# Antibody substitutions against ThiS

The target was the sulfur carrier protein ThiS from Shewanella.

Target sequence: MSEISLSLNGQLIQVPANASLLSMLEDQQITLDSVALVRAGEVVPKSLWALTLCEAGDVIELFGVVAGG

Starting antibody Fv, numbered sequentially along each chain: VH: QVQLVQSGAEVKKPGASVKVSCKASGYTFTDRFMHWVRQAPGQGLEWMGRIFPGEGLTKYAPRLQDRVTMTRDTSTSTVYMELSSLRSEDTAVYYCARDGDSDVGLAYWGQGTTVTVSS VL: DVVMTQSPLSLPVTLGQPASISCKSSQSVVNILGNPLLNWFQQRPGQSPRRLIYEASNRASGVPDRFSGSGSGTDFTLKISRVEAEDVGVYYCMQSGQDPPTFGQGTRLEIK

Computed backbone of the complex, before any changes:
């Protein structure tokens, strides 16, 4: 399985070429309800993370979110 | 709610292979890593690897990577761990375990499968 | 691999008294966001492990509030404020901040 390189919060990481955003976040040990994800300046909603593949050279930023209350 | 039910005990000879299953229910099977952890008699816990059932992506412990294979069947929500070239040191209880929904760690555990490798 | 060192390895405790277990990692165990990925598990005799604490200090659902976790960097602690008979078992810390995830050797808690 080949790997691709992408930037996650400014750090280069290697992921499998067929990894989804969801599997990448799980592999990075991210608490999924705690973040919002921006890819190339656009928010990617959580419902699309499993359907969106990582691409070589992606620039991904994770931002903390808080639950109400 | 979340349940992980493993296959029954196995007795194997050195050099053989064993394939242990873990049937998942109570959640979306494809959306979380499933891990395998083993425990030799009277000893601690050793992480073996993980599989992401959605894409079938795997990562294995370096000490085992040449002998372990993890697969899944999404139609039955079942993960499999196969360990080849068995040695007596592989005698252990084998557990599947899943990460938490919104947190990390091994939140849910199967009941364990005893594999005995007798020489 | 990150080495997780628990102490003590054997912990006899009088019923109703507090207990404390230390876990030290050979290096930092944070994810890319800086969260400490340190977990505590309890394994009662004859049972599968059960998660008690995740991310160093968060109590898992259904775990009594007499269990608490603390620590940062490389030094972590599990405390039981008042040991009960049902707490007999082996306790493990585990880090998942760096692959492969690794466990401490375990601490056997017994009522004396």
């Amino acid at each position: 399985m080949s790997e691709i390189s992408l930037s996650l919060n400014g750090q280069l990481i290697q992921v499998p070429a067929n990894a989804s955003l969801l599997s990448m976040l799980e592999d990075q040990q991210i608490t999924l309800d705690s973040v919002a994800l921006v890819r190339a300046g656009e928010v990617v909603p959580k419902s699309l993370w499993a359907l969106t593949l990582c691409e070589a050279g992606d620039v991904i930023e994770l931002f903390g979110v808080v639950a109400g209350g | 709610q979340v349940q992980l039910v493993q296959s029954g005990a196995e007795v194997k000879k050195p050099g053989a292979s064993v394939k242990v299953s873990c049937k998942a229910s109570g959640y979306t099977f494809t959306d979380r890593f499933m891990h395998w952890v083993r425990q030799a008699p009277g000893q601690g816990l050793e992480w073996m690897g993980r599989i992401f059932p959605g894409e079938g992506l795997t990562k294995y412990a370096p000490r085992l990577q040449d002998r372990v294979t993890m697969t899944r069947d999404t139609s039955t929500s079942t993960v499999y761990m196969e360990l080849s070239s068995l040695r007596s040191e592989d005698t252990a209880v084998y557990y599947c375990a899943r990460d938490g929904d919104s947190d990390v760690g091994l939140a849910y555990w199967g009941q364990g499968t005893t594999v005995t490798v007798s020489s | 691999d990150v080495v997780m060192t628990q102490s003590p390895l054997s912990l006899p405790v009088t019923l109703g008294q507090p207990a404390s277990i230390s876990c030290k990692s050979s290096q930092s165990v944070v994810n890319i966001l800086g969260n400490p990925l340190l977990n505590w598990f309890q394994q009662r005799p004859g049972q599968s492990p059960r998660r008690l604490i995740y991310e160093a200090s968060n109590r898992a659902s259904g775990v009594p509030d007499r269990f608490s976790g603390s620590g940062s960097g490389t030094d972590f602690t599990l405390k039981i404020s008042r040991v009960e008979a049902e707490d007999v078992g082996v306790y493990y810390c585990m880090q998942s901040g760096q692959d492969p995830p690794t466990f401490g050797q375990g601490t056997r808690l017994e009522i004396k």

All structures and outcomes here were predicted rather than measured, and real binding may differ.

## The CDR3 loops near target Glu26 and Asp27

The first mutant, heavy Asp99Leu with heavy Gly100His in CDR-H3, scored above the starting design. Heavy Asp99 had placed a negative charge near target Glu26, and leucine removed it without making a stable contact. Heavy His100, unlike the glycine, hydrogen-bonded to target Glu26 and the Ile30 backbone and rested against Gln29. Charge relief, the new contacts or both may have helped. The pair was kept, and this mutant became the reference for subsequent substitutions.

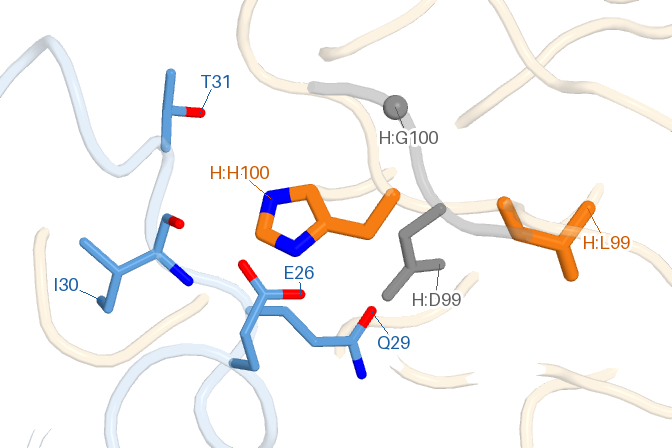
Heavy Asp99Leu and Gly100His, with old side chains in gray, new ones in orange, and target Glu26, Gln29, Ile30 and Thr31 in blue. These views use one predicted model apiece and draw its polar contacts as dashes; a bond that most other predictions lack is treated as absent in the text.

Light Asp99Glu, in CDR-L3, was computed to be unfavorable and was dropped. The aspartate had sat near the like charge of target Asp27, whereas glutamate found no consistent partner. The contacts did not explain the decline.

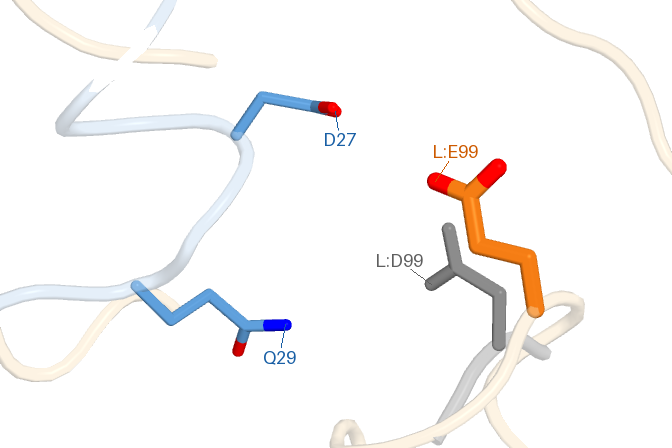
Light Asp99Glu with target Asp27 and Gln29.

## CDR-H2 and CDR-L2

Heavy Phe52Leu combined with light Glu55Asp scored far below the reference. Heavy Phe52 in CDR-H2 had lain against the target helix at Leu22, Ser23 and Glu26, while light Glu55 in CDR-L2 had hydrogen-bonded to target Thr31. The mutant could not be placed reliably on the target, leaving no new contacts to interpret.

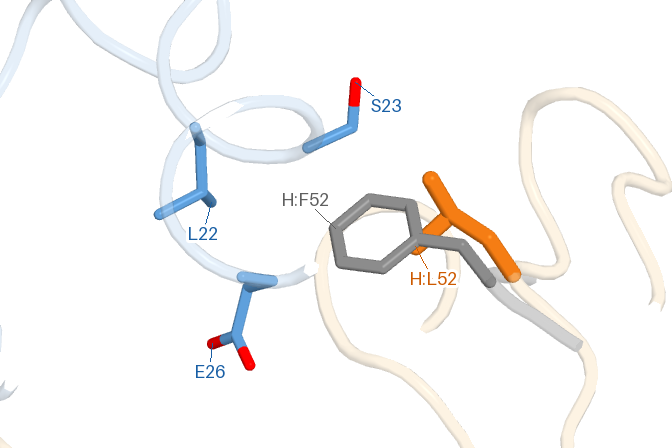
Heavy Phe52Leu with target Leu22, Ser23 and Glu26.

Heavy Phe52Leu alone also scored far below the reference, again with an uncertain placement. This substitution was therefore damaging by itself, probably because leucine could not replace the broad aromatic surface against the helix. The effect of light Glu55Asp remained unknown, and neither was kept.

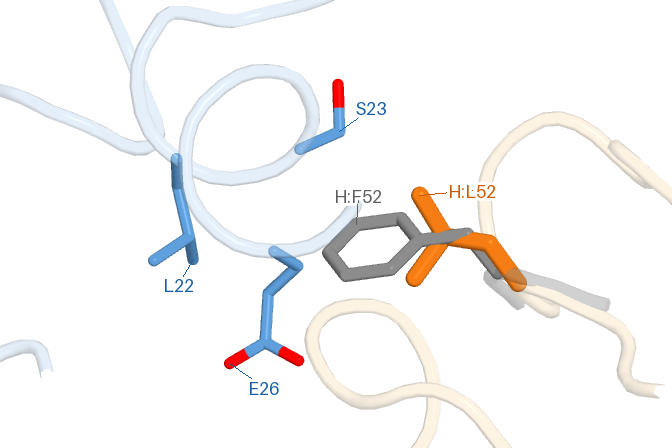
The single substitution heavy Phe52Leu with target Leu22, Ser23 and Glu26.

Heavy Glu55Asn, in CDR-H2, was computed to be favorable and entered the reference. Glutamate had hydrogen-bonded to target Ser20 and Ser23. With asparagine the antibody shifted, and the amide bonded to the target backbone at Ser2 and Ala17. Heavy Asp31 took over the bonds to target Ser20, while heavy Arg50 lost its salt bridge to target Asp27. An amide can donate as well as accept hydrogen bonds, which may have suited these loop backbones.

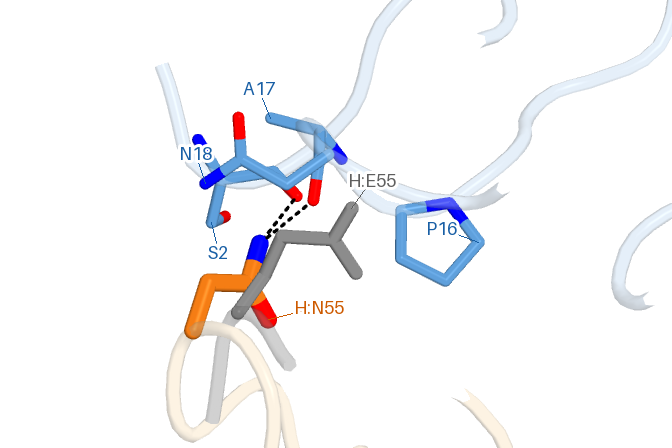
Heavy Glu55Asn with target Ser2, Pro16, Ala17 and Asn18, the old binder laid onto the new pose.

## Around target Pro16 to Gln29

Heavy Asp31Leu in CDR-H1 with light Ser96Thr in CDR-L3 scored about level with the reference and was not adopted. Leucine gave up the hydrogen bonds to target Ser20 but kept its backbone bond to target Ser23. Threonine preserved serine's bonds to target Gln29. Contacts gained elsewhere may have offset the loss.

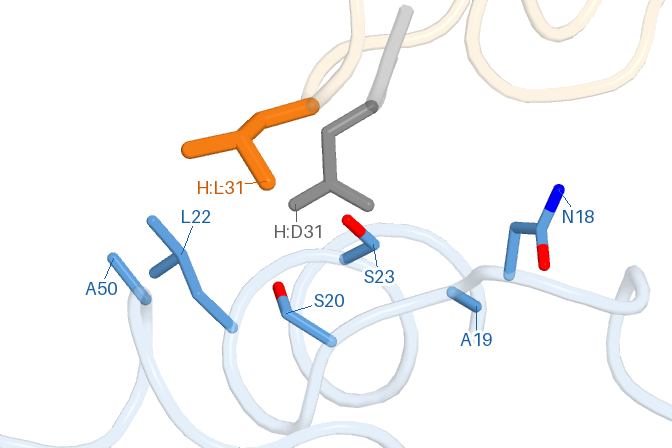
Heavy Asp31Leu with target residues including Ser20, Leu22 and Ser23.

Together, heavy Asn55Glu and heavy His100Asp were computed to be strongly unfavorable. The antibody shifted, and glutamate returned to target Ser20 and Ser23. Heavy His100 had leaned on target Gln29, whereas aspartate only grazed target Glu26. Undoing the earlier gain and bringing an acid near another acid could both have contributed. The reference stood.

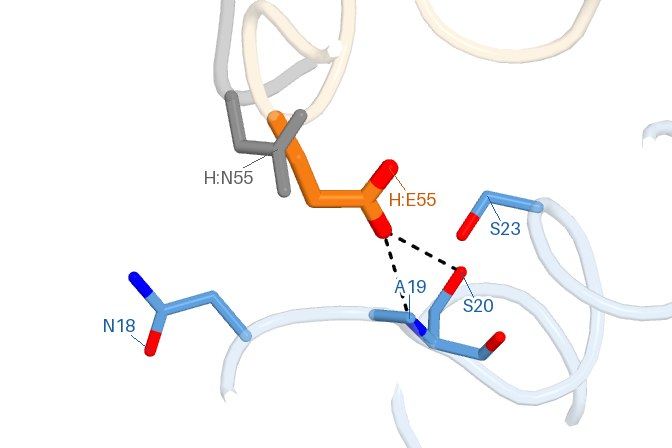
Heavy Asn55Glu with target Asn18, Ala19, Ser20 and Ser23, the old binder laid onto the new pose.

Heavy Phe33His, in CDR-H1, scored far below the reference and was discarded. Phenylalanine had packed against target Pro16 and Asp27, and histidine exchanged that packing for a hydrogen bond to Asp27. The polar bond was apparently a poor replacement for the larger nonpolar ring.

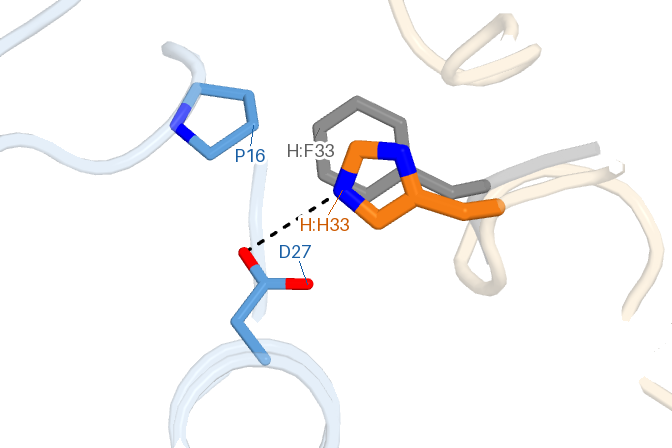
Heavy Phe33His with target Pro16 and Asp27.

Light Ser96Asn was computed to be strongly unfavorable, so serine stayed. Serine had bonded to target Gln29 through both backbone and side chain. Asparagine kept a side-chain bond and added packing but lost the backbone bond, and heavy Asp31 let go of target Ser20. The longer side chain may have disturbed how the antibody sat.

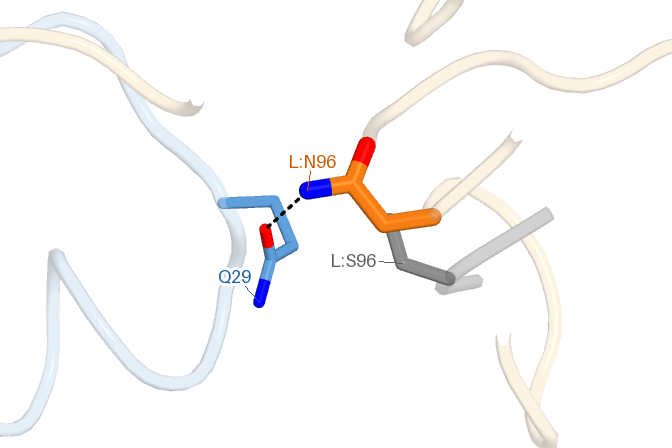
Light Ser96Asn with target Gln29.

The CDR-H2 mutant heavy Gly54Leu scored below the reference and was set aside. Glycine had hardly reached target Asn18, while leucine packed against it, and heavy Asp31 lost its packing with target Ser20. The added contact suggested no benefit from bulk in this part of the loop.

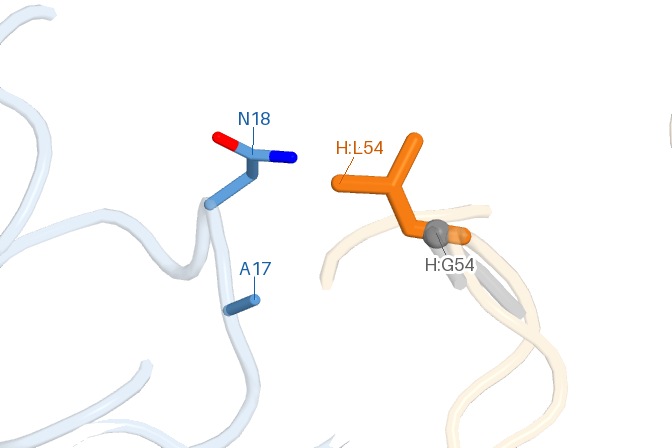
Heavy Gly54Leu with target Ala17 and Asn18.

## The CDR3 loops near target Gln29 and Thr31

Heavy Asp103Glu with light Pro101Phe scored above the reference and replaced it. Heavy Asp103 had formed a salt bridge with target Lys46 but also lain near the like charge of target Asp33. Glutamate left both and just brushed target Thr31. Light Phe101 made marginal contact with target Gln29, where proline had no regular partner. Elsewhere, heavy Arg50 regained its salt bridge to target Asp27, heavy Phe33 and Phe52 added helix contacts, and heavy Asp31 released target Ser20. The benefit may have been indirect and could not be assigned to either substitution.

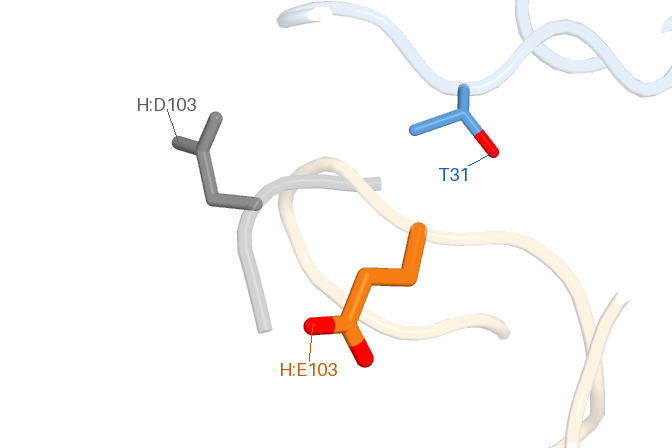
Heavy Asp103Glu with target Thr31, the old binder laid onto the new pose.

## CDR-H2 and CDR-L1

Heavy Gly54Arg was computed to be unfavorable and was not kept. Arginine packed against target Asn18 and bonded to its backbone, but neighboring heavy Asn55 lost its packing with target Ala17. Both a nonpolar and a charged replacement had now added contact yet fared worse, suggesting that the loop relied on glycine's small size or backbone freedom.

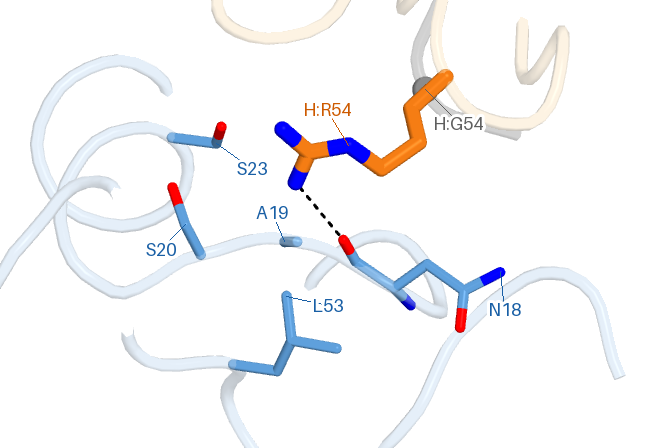
Heavy Gly54Arg with target residues including Asn18, Ala19 and Ser20.

Heavy Asn55Ser paired with light Ile32Pro scored below the reference, which was retained. Serine only skimmed target Pro16 to Asn18, losing asparagine's bonds to the target backbone. In CDR-L1, proline kept isoleucine's contact with target Leu8 but traded target Gln11 for Gln28. Serine's shorter reach or proline's rigidity could have been responsible.

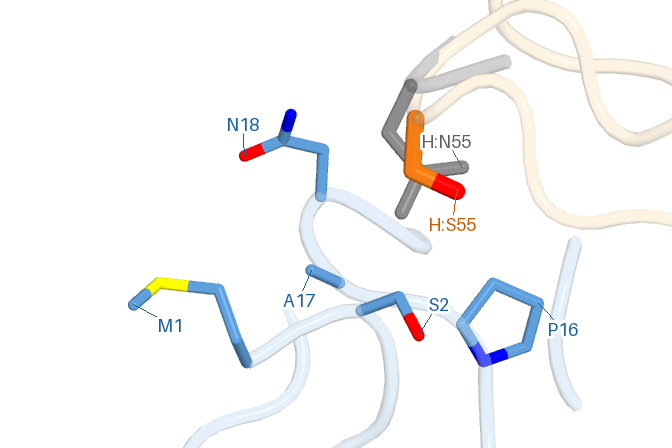
Heavy Asn55Ser with target Met1, Ser2, Pro16, Ala17 and Asn18.

## CDR-H1 and the loops around it

The combination of heavy Phe33Leu and light Ser96Thr was computed to be strongly unfavorable and was rejected. Leucine still met target Glu26 and Asp27 but no longer reached Pro16, while threonine kept the hydrogen bond to target Gln29. Since light Ser96Thr had appeared in a neutral pair, loss of the ring was the likelier cause, although this mutant did not isolate it.

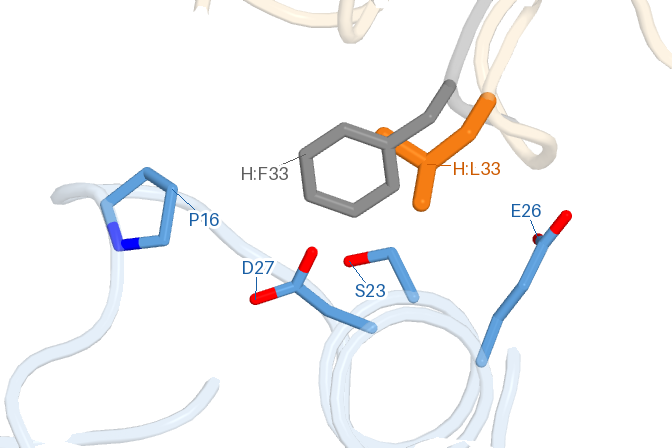
Heavy Phe33Leu with target Pro16, Ser23, Glu26 and Asp27.

Heavy Phe33Tyr with heavy Asn55Glu scored far below the reference and was dropped. Tyrosine gained a hydrogen bond to target Asp27, and glutamate again engaged target Ser20 and Ser23 instead of Ser2 and Ala17. The antibody shifted, and heavy positions 33 and 52 both lost target Pro16. Glutamate had already fared worse than asparagine here, so tyrosine's own effect was unclear.

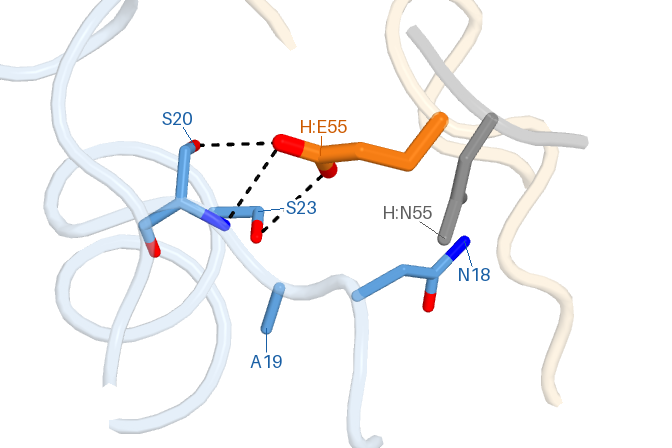
Heavy Asn55Glu with target Asn18, Ala19, Ser20 and Ser23, the old binder superimposed on the new pose.

Heavy Arg32Asn with heavy Ser102Arg was computed to be strongly unfavorable, leaving the reference unchanged. Heavy Arg32 had formed a salt bridge with target Glu26, which asparagine scarcely reached. In CDR-H3, heavy Ser102 had packed against target Leu32 and shared a backbone hydrogen bond with it, whereas the new arginine lay against target Glu26 without a salt bridge. Either loss could have mattered.

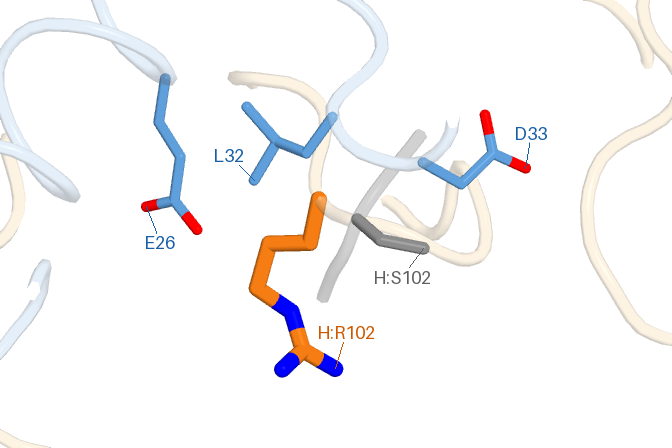
Heavy Ser102Arg with target Glu26, Leu32 and Asp33.

## The whole interface

The best design carried heavy Glu55Asn, Asp99Leu, Gly100His and Asp103Glu, plus light Pro101Phe. It scored far above the start, and its interface was predicted with confidence.

Final sequence: VH: QVQLVQSGAEVKKPGASVKVSCKASGYTFTDRFMHWVRQAPGQGLEWMGRIFPGNGLTKYAPRLQDRVTMTRDTSTSTVYMELSSLRSEDTAVYYCARLHDSEVGLAYWGQGTTVTVSS VL: DVVMTQSPLSLPVTLGQPASISCKSSQSVVNILGNPLLNWFQQRPGQSPRRLIYEASNRASGVPDRFSGSGSGTDFTLKISRVEAEDVGVYYCMQSGQDPFTFGQGTRLEIK

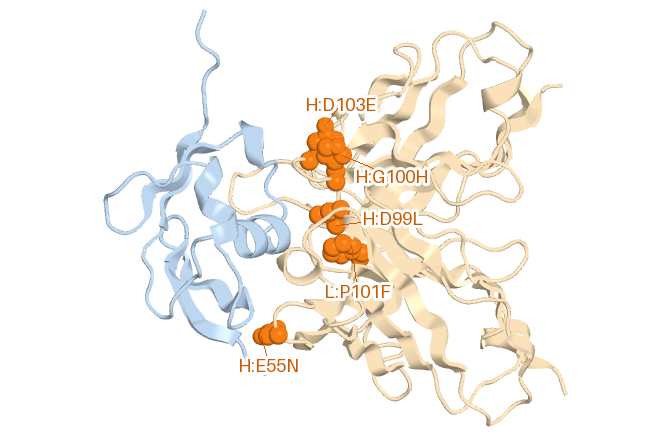
The final complex, with the target in pale blue, the binder in pale orange and side chains that differ from the start as orange spheres.

The predictions favored a binder that met the target's acidic helix with positive charges and aromatic rings. Heavy Arg32 and Arg50 paired with target Glu26 and Asp27, while heavy Phe33 and Phe52 spanned the helix and target Pro16. A single substitution at either phenylalanine was enough for a large decline.

Around this core, they favored asparagine at heavy 55 for the target's loop backbone, glycine at heavy 54, and a small hydroxyl side chain at light 96 for target Gln29. Nonpolar light Ile32 and Leu33 covered target Leu8, Ile30 and Leu62, and heavy Ser102 held the target Leu32 backbone, though none was tested alone.

The predictions argued against bulk at heavy 54, glutamate at heavy 55 and, less certainly, acids at heavy 99 or 100 near target Glu26. Extra hydrogen bonds or packing were not enough in themselves, and keeping both phenylalanine rings appeared to matter more.